Client: The target is a NIPSNAP family containing protein, and the binder is a nanobody.

Target sequence: MRVFQLRTYTLKTPEAAAQYAEIWYAHITSLKAFHIQTHGVFQPLAHERQVIALVSYPENADVPALGAAYMSSDAFRADMAGFDIAMIEKVEETLLGALPASPLQ

Starting binder sequence: QVKLEESGGGSVQAGGSLRLSCAASGHIQSINFMGWFRQVPGKEREGVARIFALNDLTWYADSVRDRFTISQDNAKNTVYLQMNSLKLEDTAIYYCTLAQAVNGGTWEFYEVWGQGTQVTVSS

Folding the sequences together gives this model.
Amino acid sequence: MRVFQLRTYTLKTPEAAAQYAEIWYAHITSLKAFHIQTHGVFQPLAHERQVIALVSYPENADVPALGAAYMSSDAFRADMAGFDIAMIEKVEETLLGALPASPLQ
Amino acid sequence: QVKLEESGGGSVQAGGSLRLSCAASGHIQSINFMGWFRQVPGKEREGVARIFALNDLTWYADSVRDRFTISQDNAKNTVYLQMNSLKLEDTAIYYCTLAQAVNGGTWEFYEVWGQGTQVTVSS
């Protein structure tokens, strides 16, 4: 049973949020090598500085360790090339279990 | 608390070089980035360079790309800015910054700023 996580990134400017949203095309692919699956990437209609991603991890994953390993990787470095990482102001993370009726399992 | 100690500023003729250092002390999280902003009096601060501690991912403002190099010594929590081929327009106060994720239920990047060091480039 996979563990889900809702990730809300707040960027310092709307322009940085647009740039980070574009990076997620690459992140979707690079995350797969770490067994992290992306189920959706969204931009809130009422918040121009945010990007929201729904991901999932393997059952029993050490989520902090896996995230650190991904961020240390050459793939992450390549995805982020040219982007000022300091423009990420905040990342809110909520771990989630799928309810039995959820279409997403 | 985190403290930043900057050094290496000063005066140099155009075309010259300077090396800035910034040492961080206190409780430093593994997910952090350090770098420099600069400010010309009467103008807004602008980012100069940043480095991500975990993998040396670097970023440079277009105005300094290929002339400035940021590097780090993680064992000393210290970053260096090598500034080559300095121009009159590089004259500014250079502020070291550290931003790190604080673990409190949300990853927030709180910035700490140094006191600044003057860099003056003359013709």

Where is the site?

Consultant: It runs from the target's Ala68 to Glu93, covering helical residues such as Met71, Phe76 and Ile85, loop residues such as Asp84, and a strand from Glu89 onward. Numbering is sequential along each chain, without an antibody scheme. Every structure and outcome here is a computed prediction, and none is measured.

Client: Replacements are always in the binder, each trial building on the best design so far. True or false: phenylalanine 52 to methionine would boost predicted affinity.

Consultant: False; predicted affinity goes down. Phe52, in CDR2, packs against the target's Phe76 and Ile85, while the variant has no reliable pose. Losing the ring may weaken that hydrophobic fit in this setting.

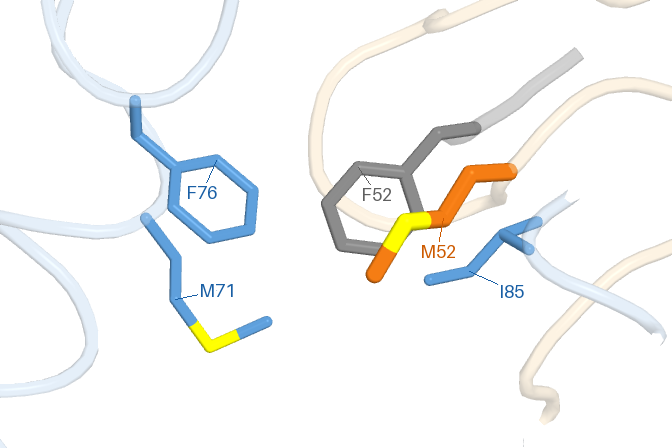
Phenylalanine 52 to methionine near target Met71, Phe76 and Ile85, with the old side chain gray, the new one orange and target residues blue. Each close-up shows one of several predicted models, with close polar atoms joined by dashes; the discussion ignores those that don't recur across predictions.

Client: Rate glutamate 108 to arginine.

Consultant: Very harmful, most likely. Glu108, in CDR3, rests against the target's Lys90. With arginine, no dependable pose emerges, plausibly because two positive charges would meet.

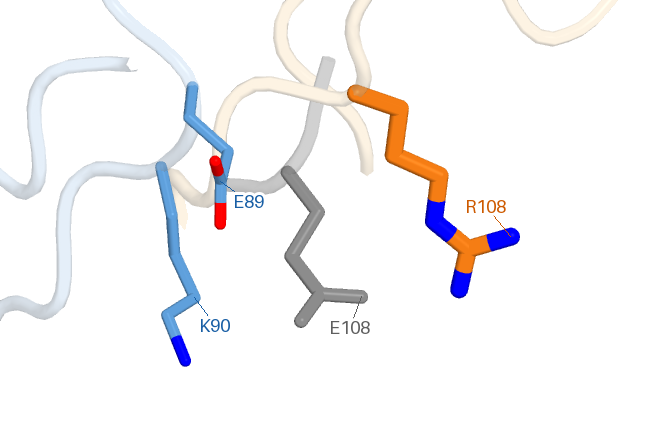
Glutamate 108 to arginine, overlaid on the earlier pose near target Glu89 and Lys90.

Client: Could threonine 106 to valine, with glutamate 108 to arginine, give a tighter hold?

Consultant: No, a much looser predicted hold. Thr106, also in CDR3, lies against the target's Lys90 and Glu92, and valine removes its hydroxyl. The pose is uncertain, but Arg108 does that alone, so valine's effect is unknown.

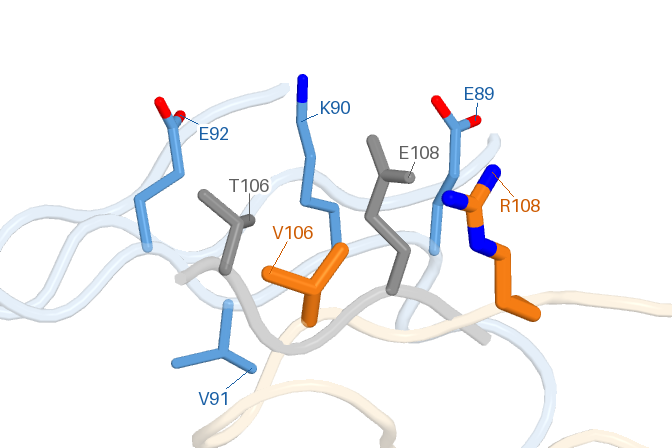
Threonine 106 to valine and glutamate 108 to arginine, overlaid on the earlier pose near target Lys90 and Glu92.

Client: Does glutamine 29 to serine give the target a stronger partner?

Consultant: No, a weaker one is predicted. Gln29, in CDR1, has no lasting target contact and the variant's placement is unclear, so contacts don't explain this.

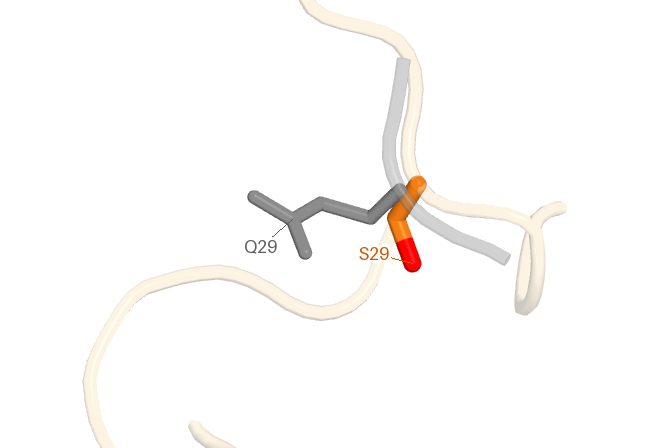
Glutamine 29 to serine, overlaid on the earlier pose, with no target residue close enough to draw.

Client: Before I order glutamine 29 to serine, phenylalanine 52 to methionine, leucine 54 to isoleucine and glycine 104 to threonine together, do they hurt binding?

Consultant: No, they are predicted to help, and all four carry forward. Met52 keeps the target's Ile85 but loses Phe76, and the binder's Asn55 leaves Ser72. Ile54, in CDR2, only grazes the target's Ala68, Met71 and Ser72, as leucine does. Positions 29 and 104 make no stable contact. These contacts don't explain the gain, but Ser29 and Met52 each lose alone, so context evidently matters.

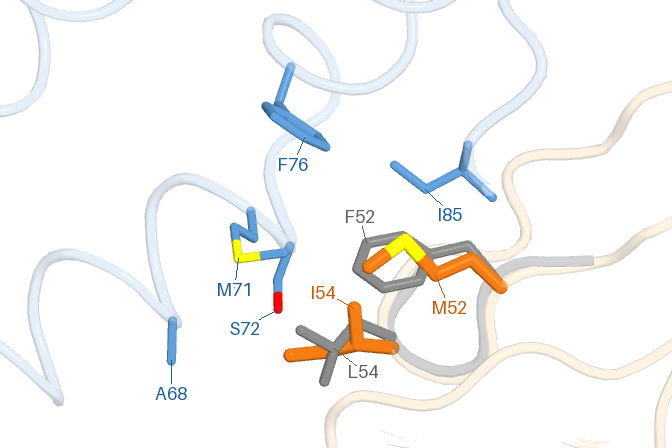
Phenylalanine 52 to methionine and leucine 54 to isoleucine near target Ala68, Met71, Phe76 and Ile85.

Client: Is the variant with isoleucine 54 to leucine, leucine 57 to threonine, threonine 106 to aspartate and phenylalanine 109 to asparagine worse at binding?

Consultant: Yes, far worse by prediction, with no trustworthy pose. Leu57, in CDR2, packs against the target's Met80, and Phe109, in CDR3, brushes Ile88 and Glu89. Both turn polar, while Asp106 would bring negative charge beside the target's Glu92. Any of these could contribute.

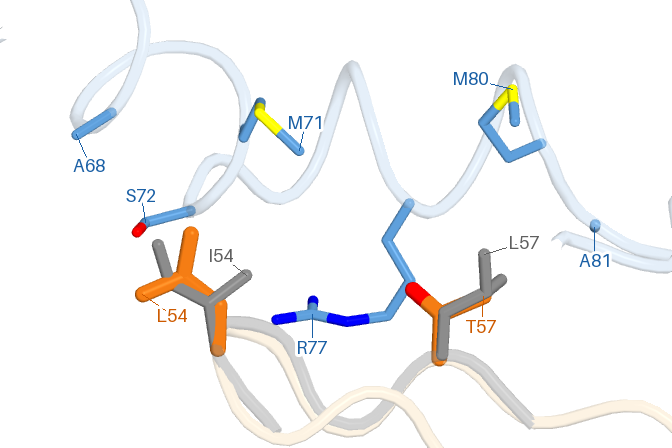
Leucine 57 to threonine and isoleucine 54 to leucine, overlaid on the earlier pose near target Met71, Arg77 and Met80.

Client: True or false: isoleucine 31 to leucine with leucine 57 to histidine would boost predicted affinity.

Consultant: False; predicted affinity drops sharply, and the pose is unresolved. Ile31, in CDR1, touches the target's Met71, and Leu57 touches Met80. Shifted branching or a polar ring may fit these methionines poorly.

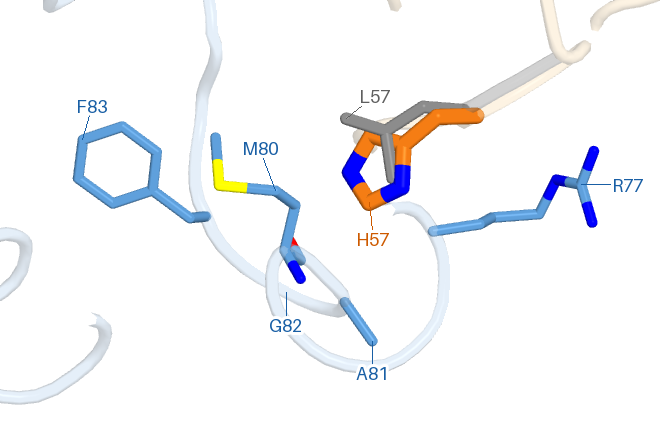
Leucine 57 to histidine, overlaid on the earlier pose near target Arg77 and Met80.

Client: Rate asparagine 55 to serine.

Consultant: Highly beneficial, most likely, and it joins the best design so far. This CDR2 position gives up a hydrogen bond to the backbone of the target's Met71, keeps its own backbone bond to Arg77, and now packs against Phe76. The binder's Ile54 also settles onto Ala68 and Met71. The smaller side chain probably lets the loop sit closer, which seems worth more than the lost bond.

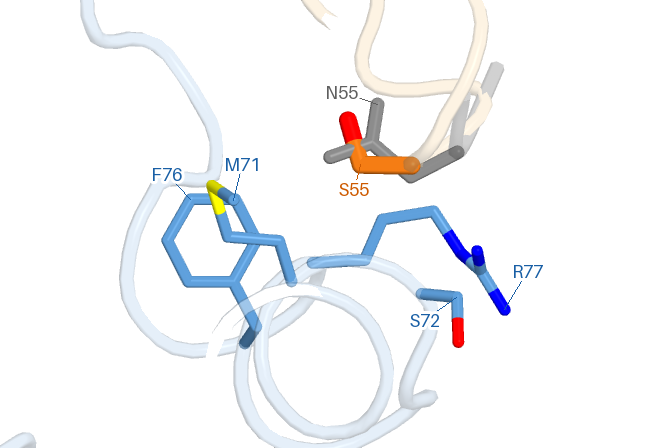
Asparagine 55 to serine near target Met71, Ser72, Phe76 and Arg77.

Client: Could serine 55 to asparagine with tryptophan 107 to arginine tighten the hold?

Consultant: No, the modelled hold is far looser. Asn55 undoes the previous gain, trading the target's Phe76 for the Met71 bond. In CDR3, Arg107 retains backbone pairing with the target's Val91 but loses tryptophan's packing on Val91 and Glu93 and its hydrogen bond to Glu93. The binder's Ile31 also leaves Met71. New packing by its Arg50 on Asp84 and Phe109 on Val91 apparently cannot compensate.

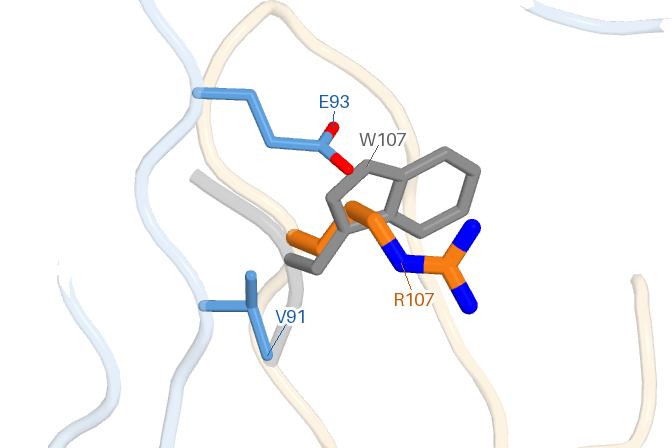
Tryptophan 107 to arginine near target Val91 and Glu93.

Client: Do phenylalanine 33 to leucine, serine 55 to alanine, tryptophan 59 to arginine and tryptophan 107 to valine make a stronger partner?

Consultant: No, a much weaker one is expected, without a convincing pose. Three rings go at once: CDR1's Phe33 from the target's Ile85 and Ala86, CDR2's Trp59 from Asp84, and Trp107 from the strand. Lost packing is a likely cause, though position 55 also loses its hydroxyl.

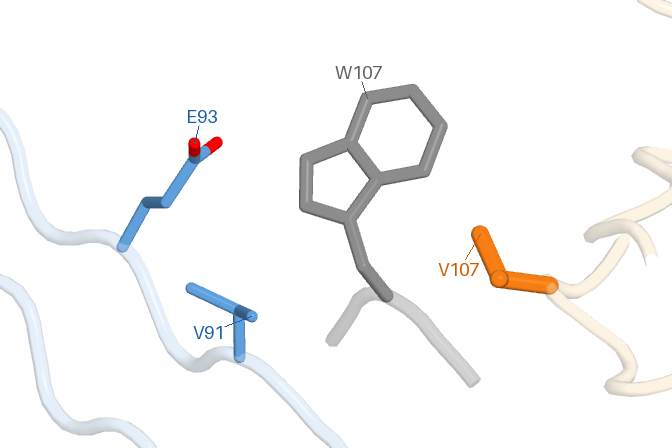
Tryptophan 107 to valine, overlaid on the earlier pose near target Val91 and Glu93.

Client: Before I order phenylalanine 33 to tyrosine, serine 55 to aspartate, aspartate 56 to arginine and phenylalanine 109 to leucine, do they hurt binding?

Consultant: Yes, predicted binding suffers badly, and the placement is doubtful. Asp55 would put charge against the target's Phe76. Arg56 would bring positive charge near Arg77, which the binder's Asp56 skims. Tyr33 adds a hydroxyl by hydrophobic residues, and Leu109 removes a ring. Their effects can't be separated.

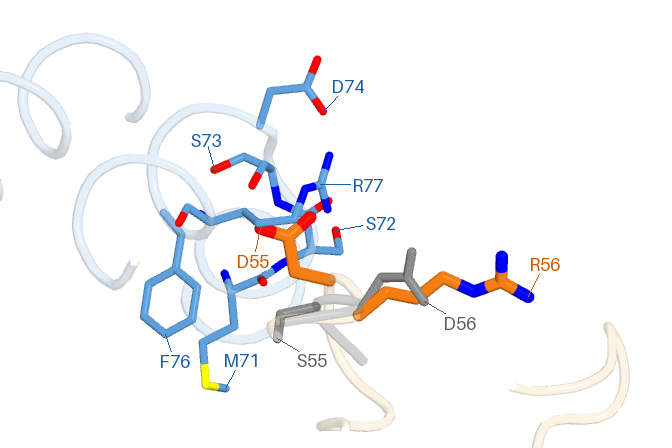
Serine 55 to aspartate and aspartate 56 to arginine, overlaid on the earlier pose near target Asp74, Phe76 and Arg77.

Client: Is the variant with isoleucine 54 to leucine, serine 55 to arginine, leucine 57 to asparagine and tryptophan 107 to tyrosine worse at binding?

Consultant: Yes, it is predicted to be far worse, and it docks differently. Leu54 and Tyr107 have no lasting contacts. Arg55 grazes the target's Met1, Arg2, Leu96 and Gly97, while Asn57 hydrogen-bonds to the backbone of Met1 and Glu59. Arginine may be too bulky for serine's spot, but it isn't tested alone.

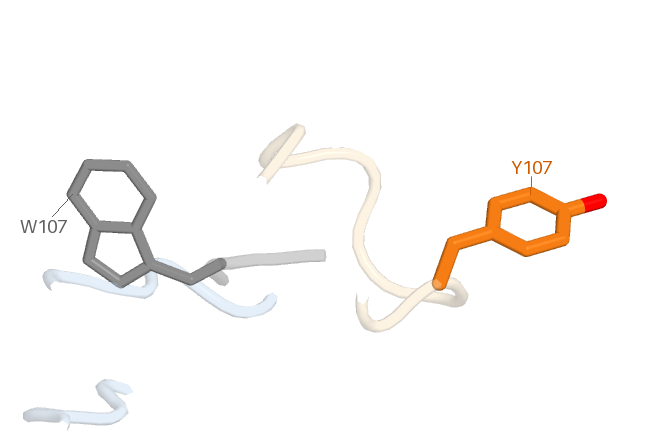
Tryptophan 107 to tyrosine, with the old binder overlaid on the new pose and no target residue close enough to draw.

Client: True or false: leucine 57 to glycine with threonine 106 to serine would boost predicted affinity.

Consultant: False; predicted affinity falls steeply, with no settled pose. Glycine leaves no side chain to cover the target's Met80, and serine removes a methyl group near Lys90 and Glu92. Both probably thin the interface.

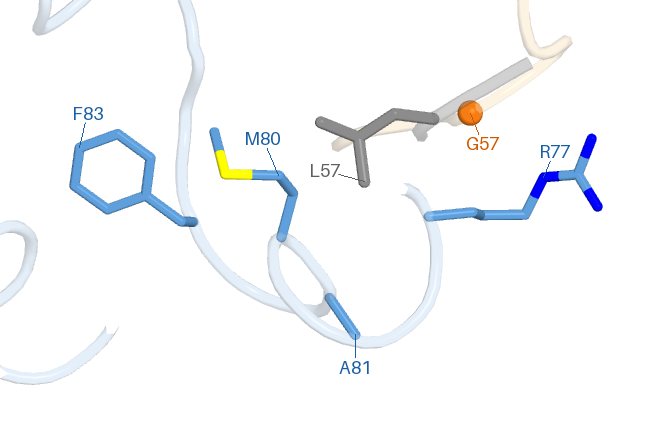
Leucine 57 to glycine near target Arg77, Met80, Ala81 and Phe83.

Client: Rate phenylalanine 33 to tyrosine with leucine 57 to glutamate.

Consultant: Very harmful, most likely, and the pose is unreliable. A hydroxyl by the target's Ile85 and Ala86 and a charge by Met80 may both be costly to bury.

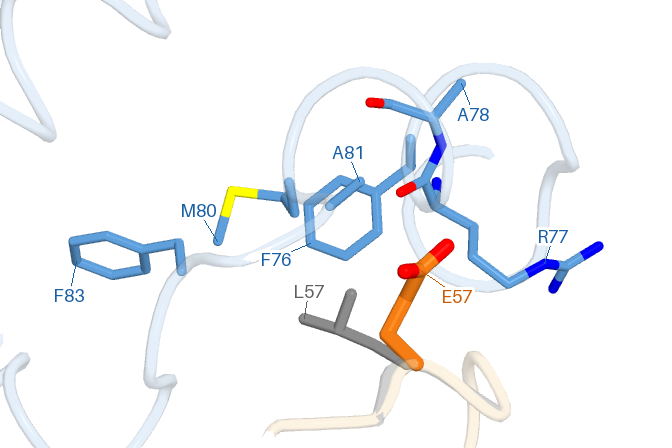
Leucine 57 to glutamate, overlaid on the earlier pose near target Arg77 and Met80.

Client: Could asparagine 103 to glycine with glutamate 108 to tyrosine tighten the hold?

Consultant: Yes, a tighter hold is predicted, and both carry forward. Tyr108 packs against the target's Lys90, as glutamate does, and its ring may suit lysine's hydrocarbon stem. The binder's Phe109 gains Ile85, while Thr106 leaves Lys90. Position 103 makes no stable contact either way, but glycine could reshape CDR3, so neither replacement gets sole credit.

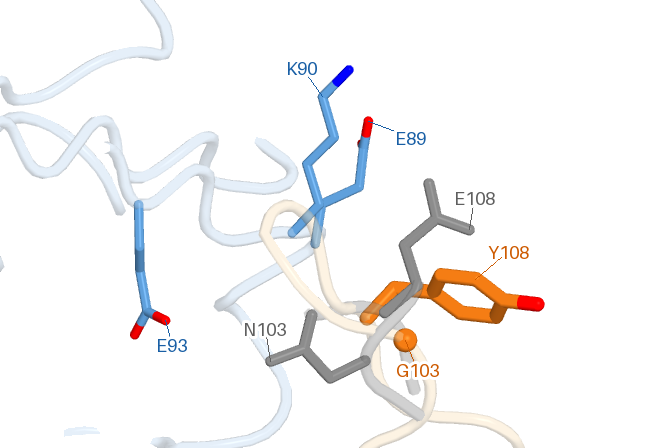
Glutamate 108 to tyrosine and asparagine 103 to glycine near target Glu89, Lys90 and Glu93.

Client: Do phenylalanine 33 to leucine, aspartate 56 to glycine, tryptophan 107 to methionine and tyrosine 108 to tryptophan make a stronger partner?

Consultant: No, the computed partner is much weaker. Leu33 and Gly56 keep the old contacts. Met107 holds the target's Val91 but loses the Glu93 hydrogen bond, and Trp108 leaves Lys90, merely brushing Glu89. The binder's Phe109 loses Ile85 as Leu57 gains it. A weakened grip on the strand is a plausible cause.

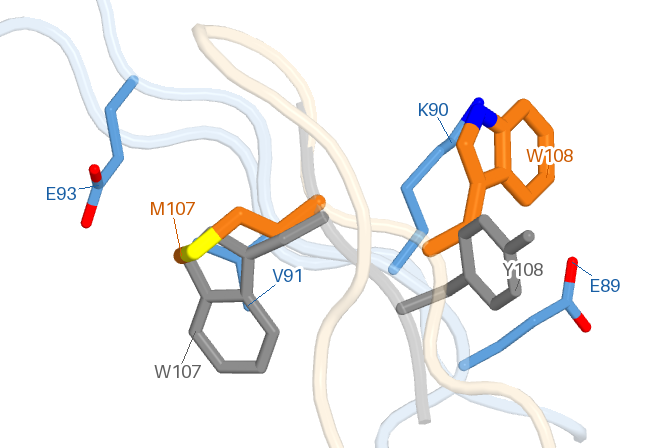
Tryptophan 107 to methionine and tyrosine 108 to tryptophan near target Glu89, Lys90, Val91 and Glu93.

Client: Before I order isoleucine 31 to glutamate, phenylalanine 33 to tryptophan, threonine 106 to arginine and phenylalanine 109 to tryptophan, do they hurt binding?

Consultant: Yes, predicted binding suffers greatly, and no clear pose forms. Glu31 would put charge against the target's Met71, and the larger rings may crowd Ile85, Ala86 and Ile88. Arg106 might pair with Glu92, but any benefit is hidden.

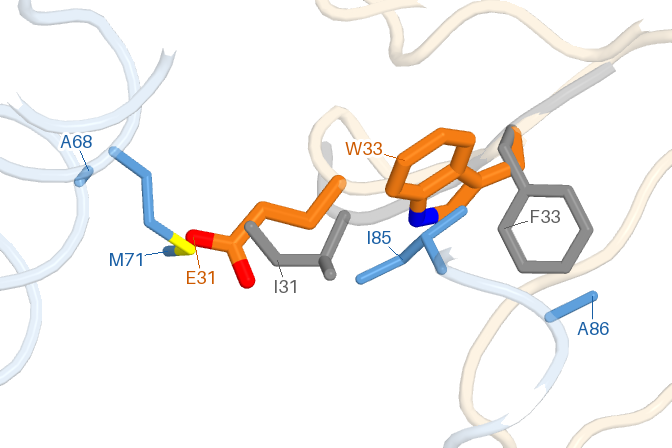
Phenylalanine 33 to tryptophan and isoleucine 31 to glutamate, overlaid on the earlier pose near target Met71, Ile85 and Ala86.

Client: Which design comes out best?

Consultant: The one carrying Ser29, Met52, Ile54, Ser55, Gly103, Thr104 and Tyr108. It is predicted to bind far better than the start, with a confidently modelled interface.

Final binder sequence: QVKLEESGGGSVQAGGSLRLSCAASGHISSINFMGWFRQVPGKEREGVARIMAISDLTWYADSVRDRFTISQDNAKNTVYLQMNSLKLEDTAIYYCTLAQAVGTGTWYFYEVWGQGTQVTVSS

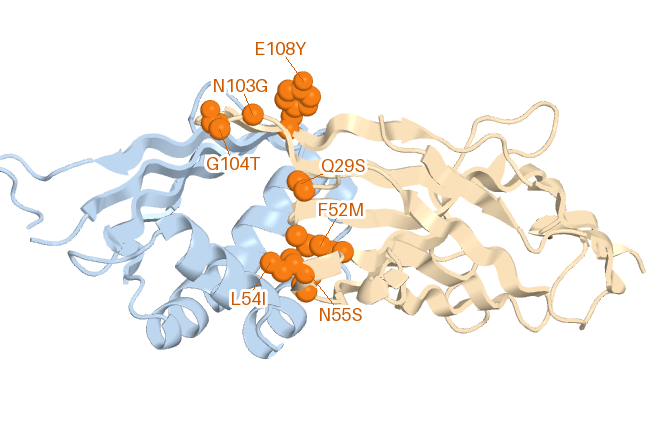
The final complex, with the target pale blue, the binder pale orange and side chains that differ from the start as orange spheres.

Client: What does this target want from a binder?

Consultant: The predictions favor hydrophobic side chains over its helices: the binder's Ile31 and Ile54 on Met71, Leu57 on Met80, and Phe33, Met52 and Phe109 around Ile85. A small serine at binder position 55, against the target's Phe76, gives the clearest single gain. The binder's Arg50 forms a salt bridge with Asp84, with Trp59 packed alongside.

At the target's strand, they favor backbone pairing through the binder's Gly105 and Trp107, tryptophan's hydrogen bond to Glu93, and Tyr108 against Lys90.

They argue against arginine at binder position 108 and, less firmly because those replacements come in groups, against polar or tiny residues at 57, charge or bulk at 55, and replacing Phe33 or Trp107.